The target is a DUF1330 domain-containing protein from Reichenbachiella sp.

Target sequence: MEKVILVVLATINPLEKEAANHYMTQANEMFKSVGAKPLYKYPLEKQFIGKLNIQMTAAIEFPNQKSFDAVFESEAYQQLIPDREKGFSFLNAYISKPAAK

Starting nanobody (VHH), numbered sequentially along the chain: QVKLQESGGGLVQPGESLTLSCAVSVRSFSLVSLGWYRQAPGKQREMVASINNFGDTTYLDSVKGRFTVSRDNTKNTVKLQMNSLKPEDTAIYYCNAEEIIEDPFEDYWGQGTQVTVSS

Predicted complex (target, then binder):
């Protein structure tokens, strides 16, 4: 049973702060409901290398692929997509695994 | 404790300019997004301008090209330069700071400063 890591890079759309807050609050409740755990959450202060301005980064650890799919394939999550789409001027999410060692 | 203090409001004629300033007292000014909101009597508060910690700006469509938001991370201030003012810009203007230190993020607000553009 291999854990799944979700890595998120995001910048909030200041015109749609309520949508962003609603998405984050509801998504975090869904993560918690399947035993997912935050590994880190950081606001980003300044760009050191690169050109992409990202306001925050987070990583969430899911117990297994089944728990991950149970959230992201759910009707409840699908209903949040409109808020995700308008609440963030940038959002990328990446699927990864725990590092060896 | 977080404190935001606006200044620079007043009464002006149409076409004139004003500069609003906000002194921001927060733990980590470089980590916050800053903004200016306004509220006219009987209307909902609306975002006028926003500037994030990287300097990316967003403006209400009706003020684009007339208003400019800027931040000074050494003086912990955010400013709104308002040019070509119109009677429709009359409102109380509020400074806002947004911290992402808990889930969800927290907003902080100043007391507001009145801008009146005579008709």
């Amino acid at each position: 049973m291999e854990k799944v890591i979700l890595v998120v890079l995001a910048t909030i759309n200041p015109l749609e702060k309520e949508a962003a807050n609603h998405y984050m609050t509801q998504a975090n409740e869904m993560f918690k409901s399947v035993g997912a755990k935050p590994l880190y959450k950081y606001p980003l202060e300044k760009q050191f290398i690169g050109k992409l301005n990202i306001q925050m980064t987070a990583a969430i650890e899911f117990p297994n692929q089944k728990s991950f799919d149970a959230v992201f394939e759910s009707e409840a999550y699908q209903q949040l997509i409109p808020d995700r789409e308008k609440g963030f001027s940038f959002l990328n999410a990446y699927i990864s695994k725990p590092a060896a060692k | 404790q977080v404190k935001l203090q606006e200044s620079g409001g007043g009464l002006v004629q149409p076409g004139e300019s004003l500069t609003l300033s906000c002194a921001v007292s927060v733990r980590s000014f470089s980590l916050v997004s800053l903004g200016w909101y306004r509220q006219a009597p009987g209307k909902q508060r609306e975002m006028v301008a926003s500037i994030n910690n990287f300097g990316d700006t967003t403006y209400l469509d009706s003020v684009k090209g007339r208003f400019t938001v800027s931040r000074d991370n050494t003086k912990n201030t955010v400013k709104l330069q308002m040019n070509s003012l119109k009677p429709e810009d009359t409102a109380i203007y509020y400074c806002n700071a947004e911290e992402i230190i808990e889930d969800p993020f927290e907003d902080y607000w100043g007391q507001g400063t009145q801008v009146t553009v005579s008709s």

All structures and binding effects here are model predictions, and experiments might show something different.

## Step 1: CDR1 position 30

The swap S30->F in the nanobody comes out behind in the prediction. It replaces a small hydroxyl side chain with a large hydrophobic ring. Neither version is placed reliably on the target, so contacts cannot explain the loss. The starting design remains the template, the best design so far on which each swap is made.

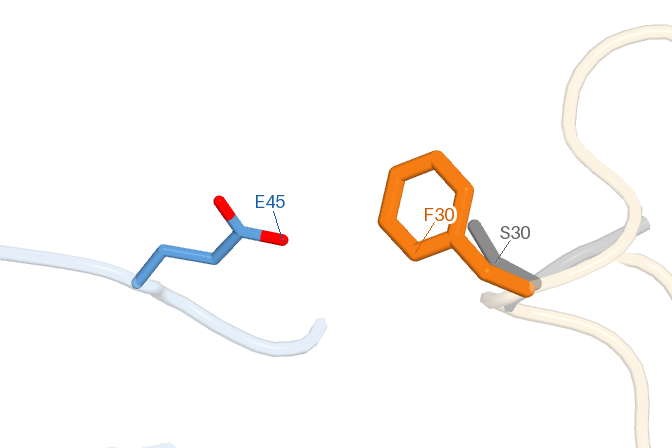
Close-up of S30->F near target E45, with the old binder laid onto the new pose, the old side chain in gray, the new one in orange and the target in blue. These views use one predicted model apiece and draw its polar contacts as dashes; the text follows the consensus of the predictions, so the two can differ.

## Step 2: CDR2 position 52

N52->D is computed to be unfavorable. The side chain keeps its size but trades an amide for a negative charge. The binding mode is uncertain before and after, leaving the cause open, and the template keeps N52.

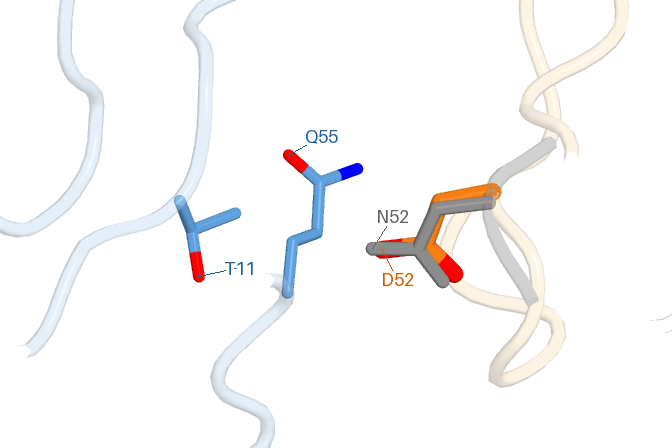
Close-up of N52->D with target T11 and Q55.

## Step 3: CDR3 position 107

With D107->E, the prediction is essentially level with the template. This variant does settle into a defined pose, where the longer acid forms a salt bridge with target K17. That pairing of opposite charges brings no overall advantage, and D107 stays.

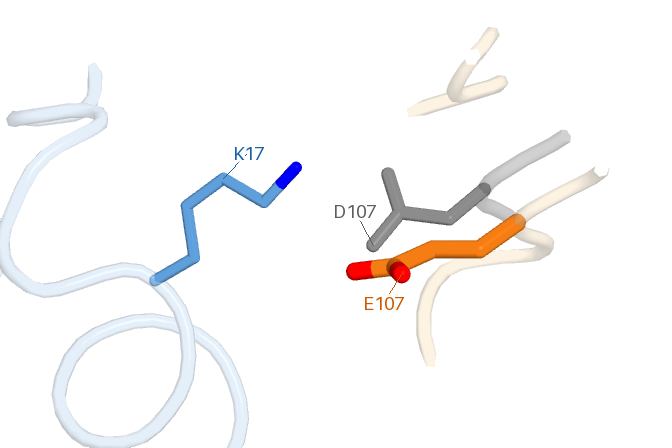
Close-up of D107->E with target K17.

## Step 4: CDR3 position 100

I100->F is computed to be about neutral. The ring rests against target I12, Q55 and M56, a partly hydrophobic patch that seems able to accommodate it. The template has no dependable pose for comparing the isoleucine's contacts, and the swap is not kept.

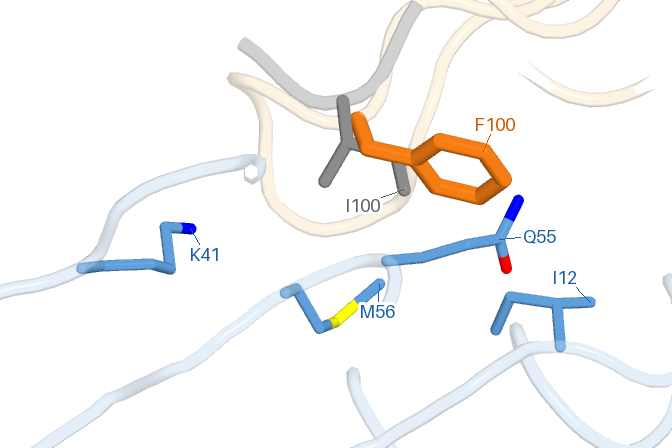
Close-up of I100->F with target I12, K41, Q55 and M56.

## Step 5: CDR3 position 105

By the score, F105->V is on a par with the template. Valine is still hydrophobic but much smaller. With both complexes unresolved, the tie says little about what this position needs, and F105 remains.

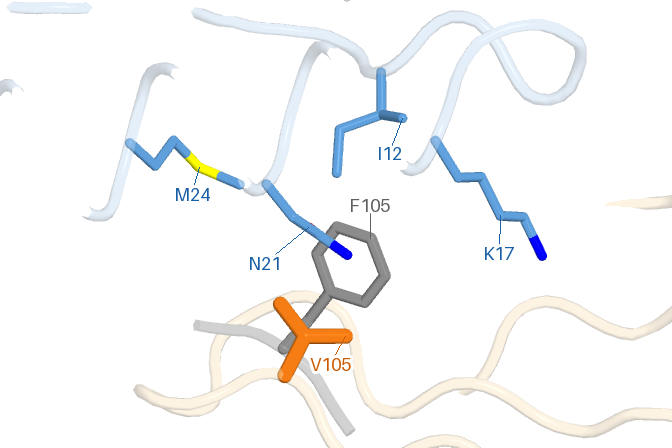
Close-up of F105->V with target I12, K17, N21 and M24.

## Step 6: CDR2 position 52

N52->S is inferior by the score and is dropped. Serine is neutral and polar but has less reach than asparagine. Since both aspartate and serine fall short, the amide itself may matter, though no trustworthy pose shows how.

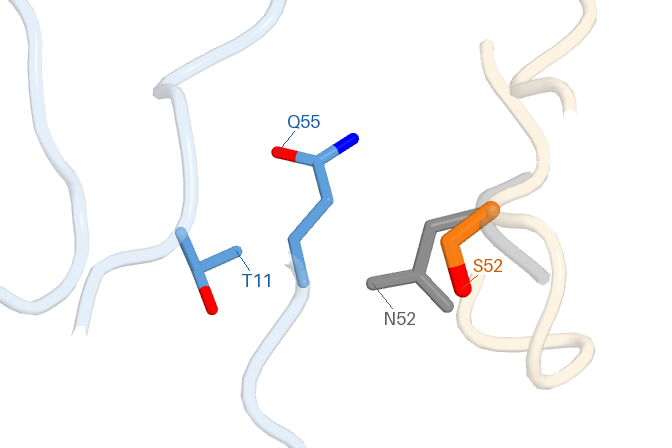
Close-up of N52->S with target T11 and Q55.

## Step 7: CDR1 position 31

The prediction puts L31->K behind the template. A branched hydrophobic side chain becomes a long, positively charged one, and the nanobody's placement stays uncertain. No particular contact can be blamed, and L31 is retained.

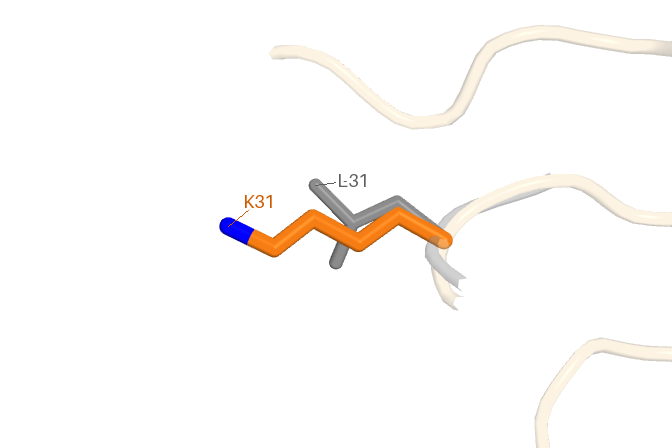
Close-up of L31->K, with the old binder laid onto the new pose and no target residue near enough to draw.

## Step 8: CDR3 position 103

D103->L comes out ahead in the prediction. The complex now has a well-defined pose, with the leucine lying against M24 on a target helix. Methionine offers a nonpolar surface, which plausibly suits leucine better than an aspartate that would have to shed water to sit there. L103 enters the template.

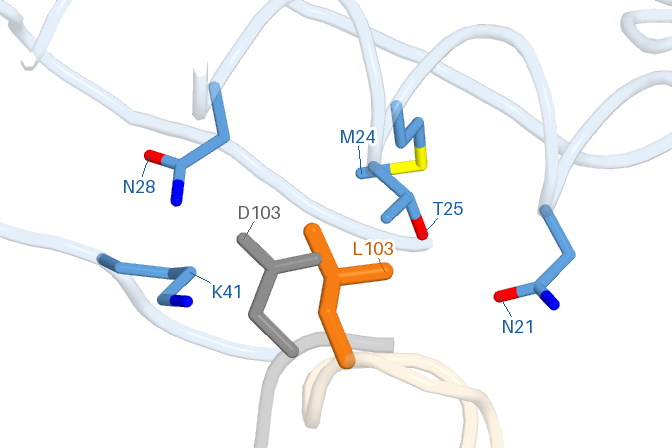
Close-up of D103->L with target N21, M24, T25, N28 and K41.

## Step 9: CDR2 position 54

F54->L is superior by the score and is carried forward. The leucine touches the same target loop and strand residues as the phenylalanine: L44, E45, K46, N53, I54 and Q55.

The differences appear elsewhere. The nanobody's own N53 gives up a hydrogen bond to the backbone of target E45 and gains bonds to the backbone and side chain of target Q55. The backbone of nanobody I101 also forms a hydrogen bond with target K41. The smaller side chain may let the nanobody seat itself with its polar groups better aligned.

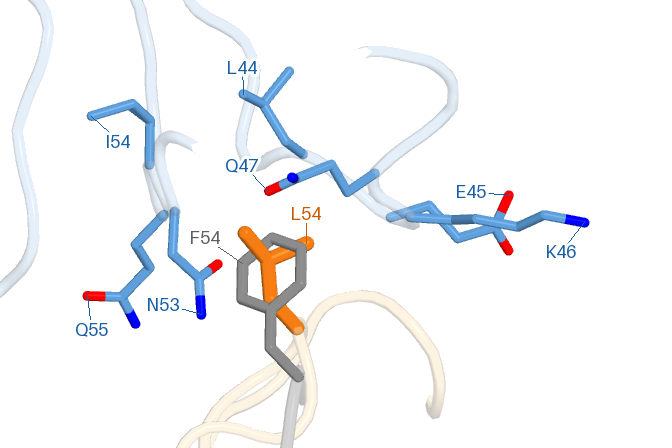
Close-up of F54->L with target L44, E45, K46, Q47, N53, I54 and Q55.

## Step 10: CDR2 position 53

Lengthening the nanobody's amide with N53->Q is computed to be favorable. Like the asparagine, the glutamine hydrogen bonds to the backbones of target L44 and Q55 and to the Q55 side chain. Next door, nanobody L54 loses touch with target L44 and E45. The contacts alone do not explain the gain, although the extra methylene may let the same bonds form with less strain. The template takes Q53.

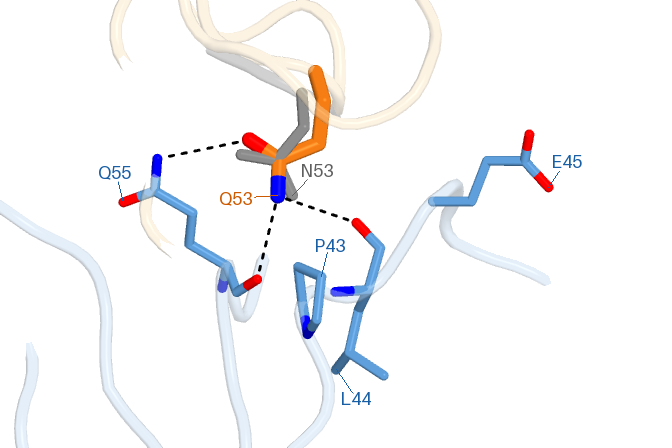
Close-up of N53->Q with target P43, L44, E45 and Q55.

## Step 11: CDR2 position 54

L54->H comes out behind in the prediction. Leucine nestles against target K46, N53 and I54. Histidine keeps the first two and adds hydrogen bonds to target N53 and the L44 backbone, but it loses I54, and nanobody D56 no longer rests against target N53. The new polar bonds apparently do not make up for the fit of a compact aliphatic side chain, so L54 stays.

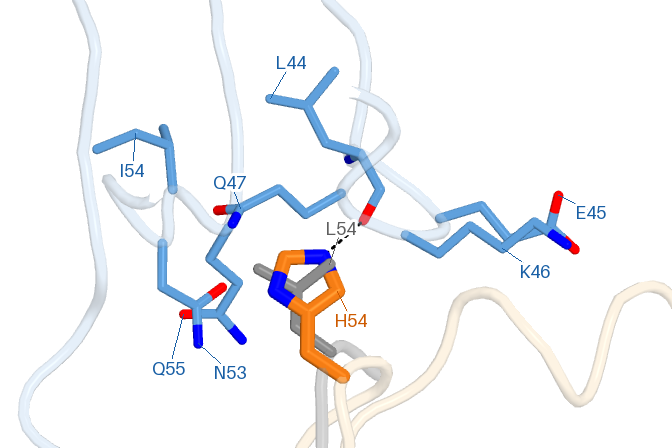
Close-up of L54->H with target L44, E45, K46, Q47, N53, I54 and Q55.

## Step 12: CDR3 position 107

By the score, D107->N is superior, and it joins the template. The aspartate's salt bridge with target K17 becomes a neutral hydrogen bond to the same lysine. Nanobody E98 also pairs with K17, so a second acid may add little while costing more to take out of water. That reading agrees with glutamate at 107 bringing no benefit earlier.

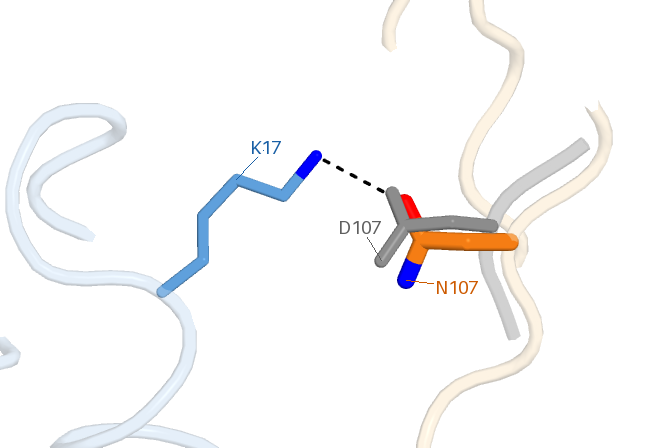
Close-up of D107->N with target K17.

## Step 13: CDR2 position 54

L54->Y is computed to be strongly unfavorable and is discarded. Where leucine sits against target K46, N53 and I54, the tyrosine variant can no longer be positioned with any certainty. Phenylalanine, histidine and tyrosine all trail leucine here, which suggests that a rigid ring fits poorly between these target loops.

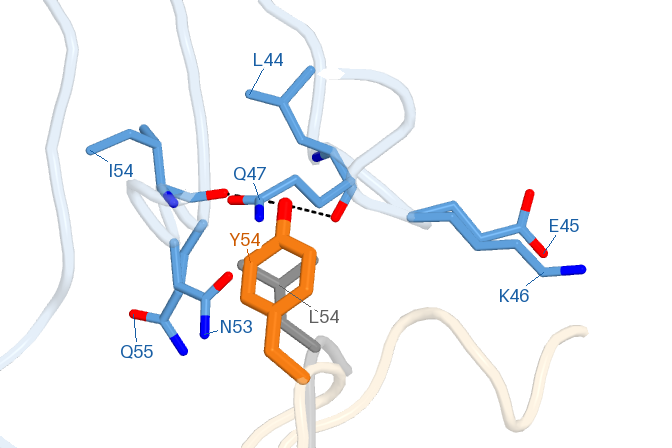
Close-up of L54->Y with target L44, E45, K46, Q47, N53, I54 and Q55.

## Step 14: CDR1 position 31

The swap L31->W is inferior by the score. Leucine touches both target P43 and E45, whereas tryptophan keeps only P43. Nanobody L54 picks up contact with E45, but over in CDR3, E98 loses its salt bridge to target K17. The bulky indole may shift the whole nanobody a little. With lysine also behind at this position, a medium-sized hydrophobic residue looks the better match, and L31 remains.

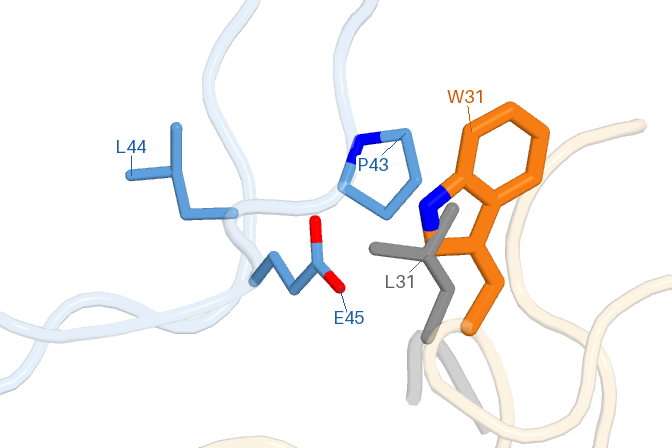
Close-up of L31->W with target P43, L44 and E45.

## Step 15: CDR3 position 105

F105->S falls behind in the prediction and is not adopted. The phenylalanine lies across target I12, N21 and M24, while its backbone hydrogen bonds to N21. Serine preserves the backbone bond and adds a side-chain bond to N21, but leaves the nonpolar patch uncovered. Lost hydrophobic contact is the likely cost. Valine's earlier tie, though it came without a settled pose, hints that nonpolar character matters more than the ring itself.

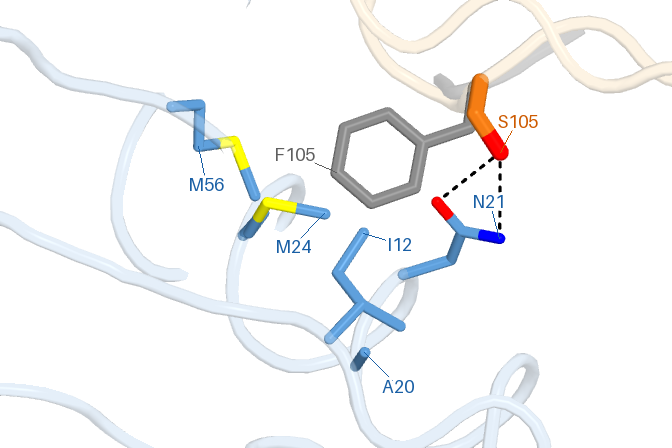
Close-up of F105->S with target I12, A20, N21, M24 and M56.

## Step 16: CDR3 position 98

E98->F is computed to be favorable and becomes part of the template. Glutamate lies along target K17 and forms a salt bridge with it. Phenylalanine gives up the charge pairing, stays against the lysine and also reaches target I12. Elsewhere, nanobody Q53 draws up against target Q55, while nanobody T58 and I101 lose contact with target L15 and P43, respectively.

Covering I12 and the hydrocarbon stem of K17 seems worth more than the salt bridge. As at position 107, the prediction prefers an uncharged partner for this lysine.

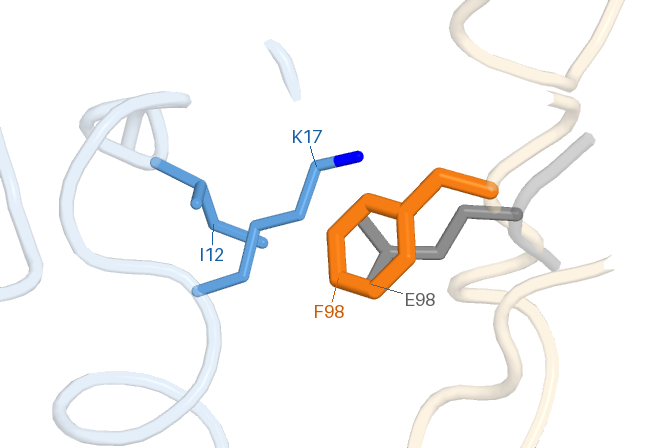
Close-up of E98->F with target I12 and K17.

## Step 17: CDR3 position 104

P104->Q comes out far behind in the prediction. The proline only grazes target N21 and T25, and the glutamine just brushes N21. Around it, nanobody I100 moves from target P43 to I12, while nanobody L103 gains contact with target K41 and nanobody T58 with target L15.

Such faint direct contact does not account for so large a loss. Proline restricts the backbone, and it probably holds CDR3 in a shape that presents L103 and F105 to the target helix. P104 is kept.

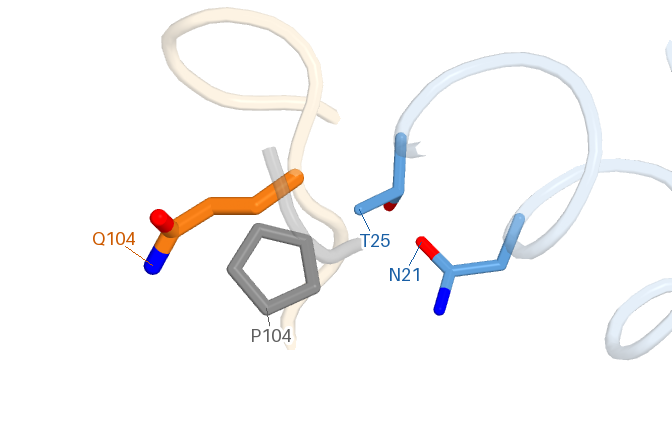
Close-up of P104->Q with target N21 and T25.

## Step 18: CDR2 position 53

By the score, Q53->H is inferior by a wide margin. Histidine retains the hydrogen bond to the backbone of target L44 and touches target E45 and Q55, but it loses the glutamine's bonds to both the backbone and side chain of Q55. Asparagine makes those bonds too, so an amide, able to donate and accept at once, appears to suit this site in a way the ring cannot. The template keeps Q53.

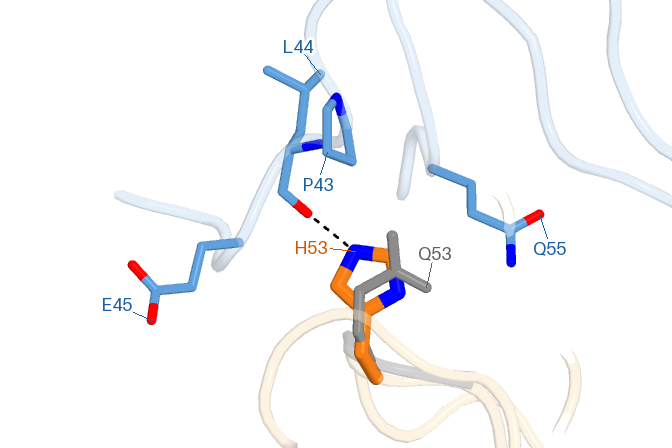
Close-up of Q53->H with target P43, L44, E45 and Q55.

## The resulting design

The best design overall is the template from step 16, carrying N53->Q, F54->L, E98->F, D103->L and D107->N. It comes out far ahead of the starting nanobody in the prediction, and its interface is modelled with confidence.

Final sequence: QVKLQESGGGLVQPGESLTLSCAVSVRSFSLVSLGWYRQAPGKQREMVASINQLGDTTYLDSVKGRFTVSRDNTKNTVKLQMNSLKPEDTAIYYCNAFEIIELPFENYWGQGTQVTVSS

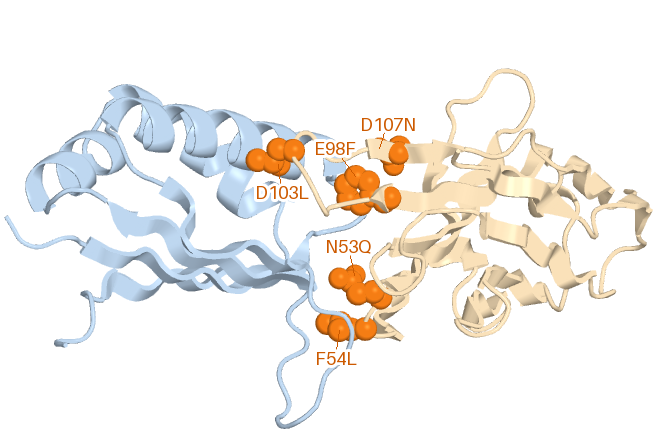
The whole final complex, with the target in pale blue, the binder in pale orange and the side chains that differ from the start as orange spheres.

## What this target wants

In CDR3, the predictions favor hydrophobic cover for target I12, M24 and M56. Nanobody F98 meets I12 and K17, I100 meets P43, Q55 and M56, L103 meets M24 and N28, and F105 spans I12, N21, M24 and M56. Proline is preferred over glutamine at 104, probably for loop shape. Target K17 is best served by neutral partners: the F98 ring and hydrogen bonds from nanobody N107, N96 and framework Y37.

In CDR2, they favor an amide at 53, preferably glutamine, to bond with target L44 and Q55, and leucine at 54 against target K46, N53 and I54. Asparagine does best among the residues tried at 52. In CDR1, S30 and L31 are the preferred residues beside target E45, with L31 also covering P43. Nanobody S33 and D56 hydrogen bond to target Q55 and N53, respectively, and M47, S50 and T58 rest against target P14, but these positions are untested.

The predictions argue against rings at nanobody positions 53 and 54, large aromatics at 30 and 31, lysine at 31, serine at 105, and acids at 98, 103 and 107. An added hydrogen bond or salt bridge is not expected to improve binding here when it comes at the cost of hydrophobic contact.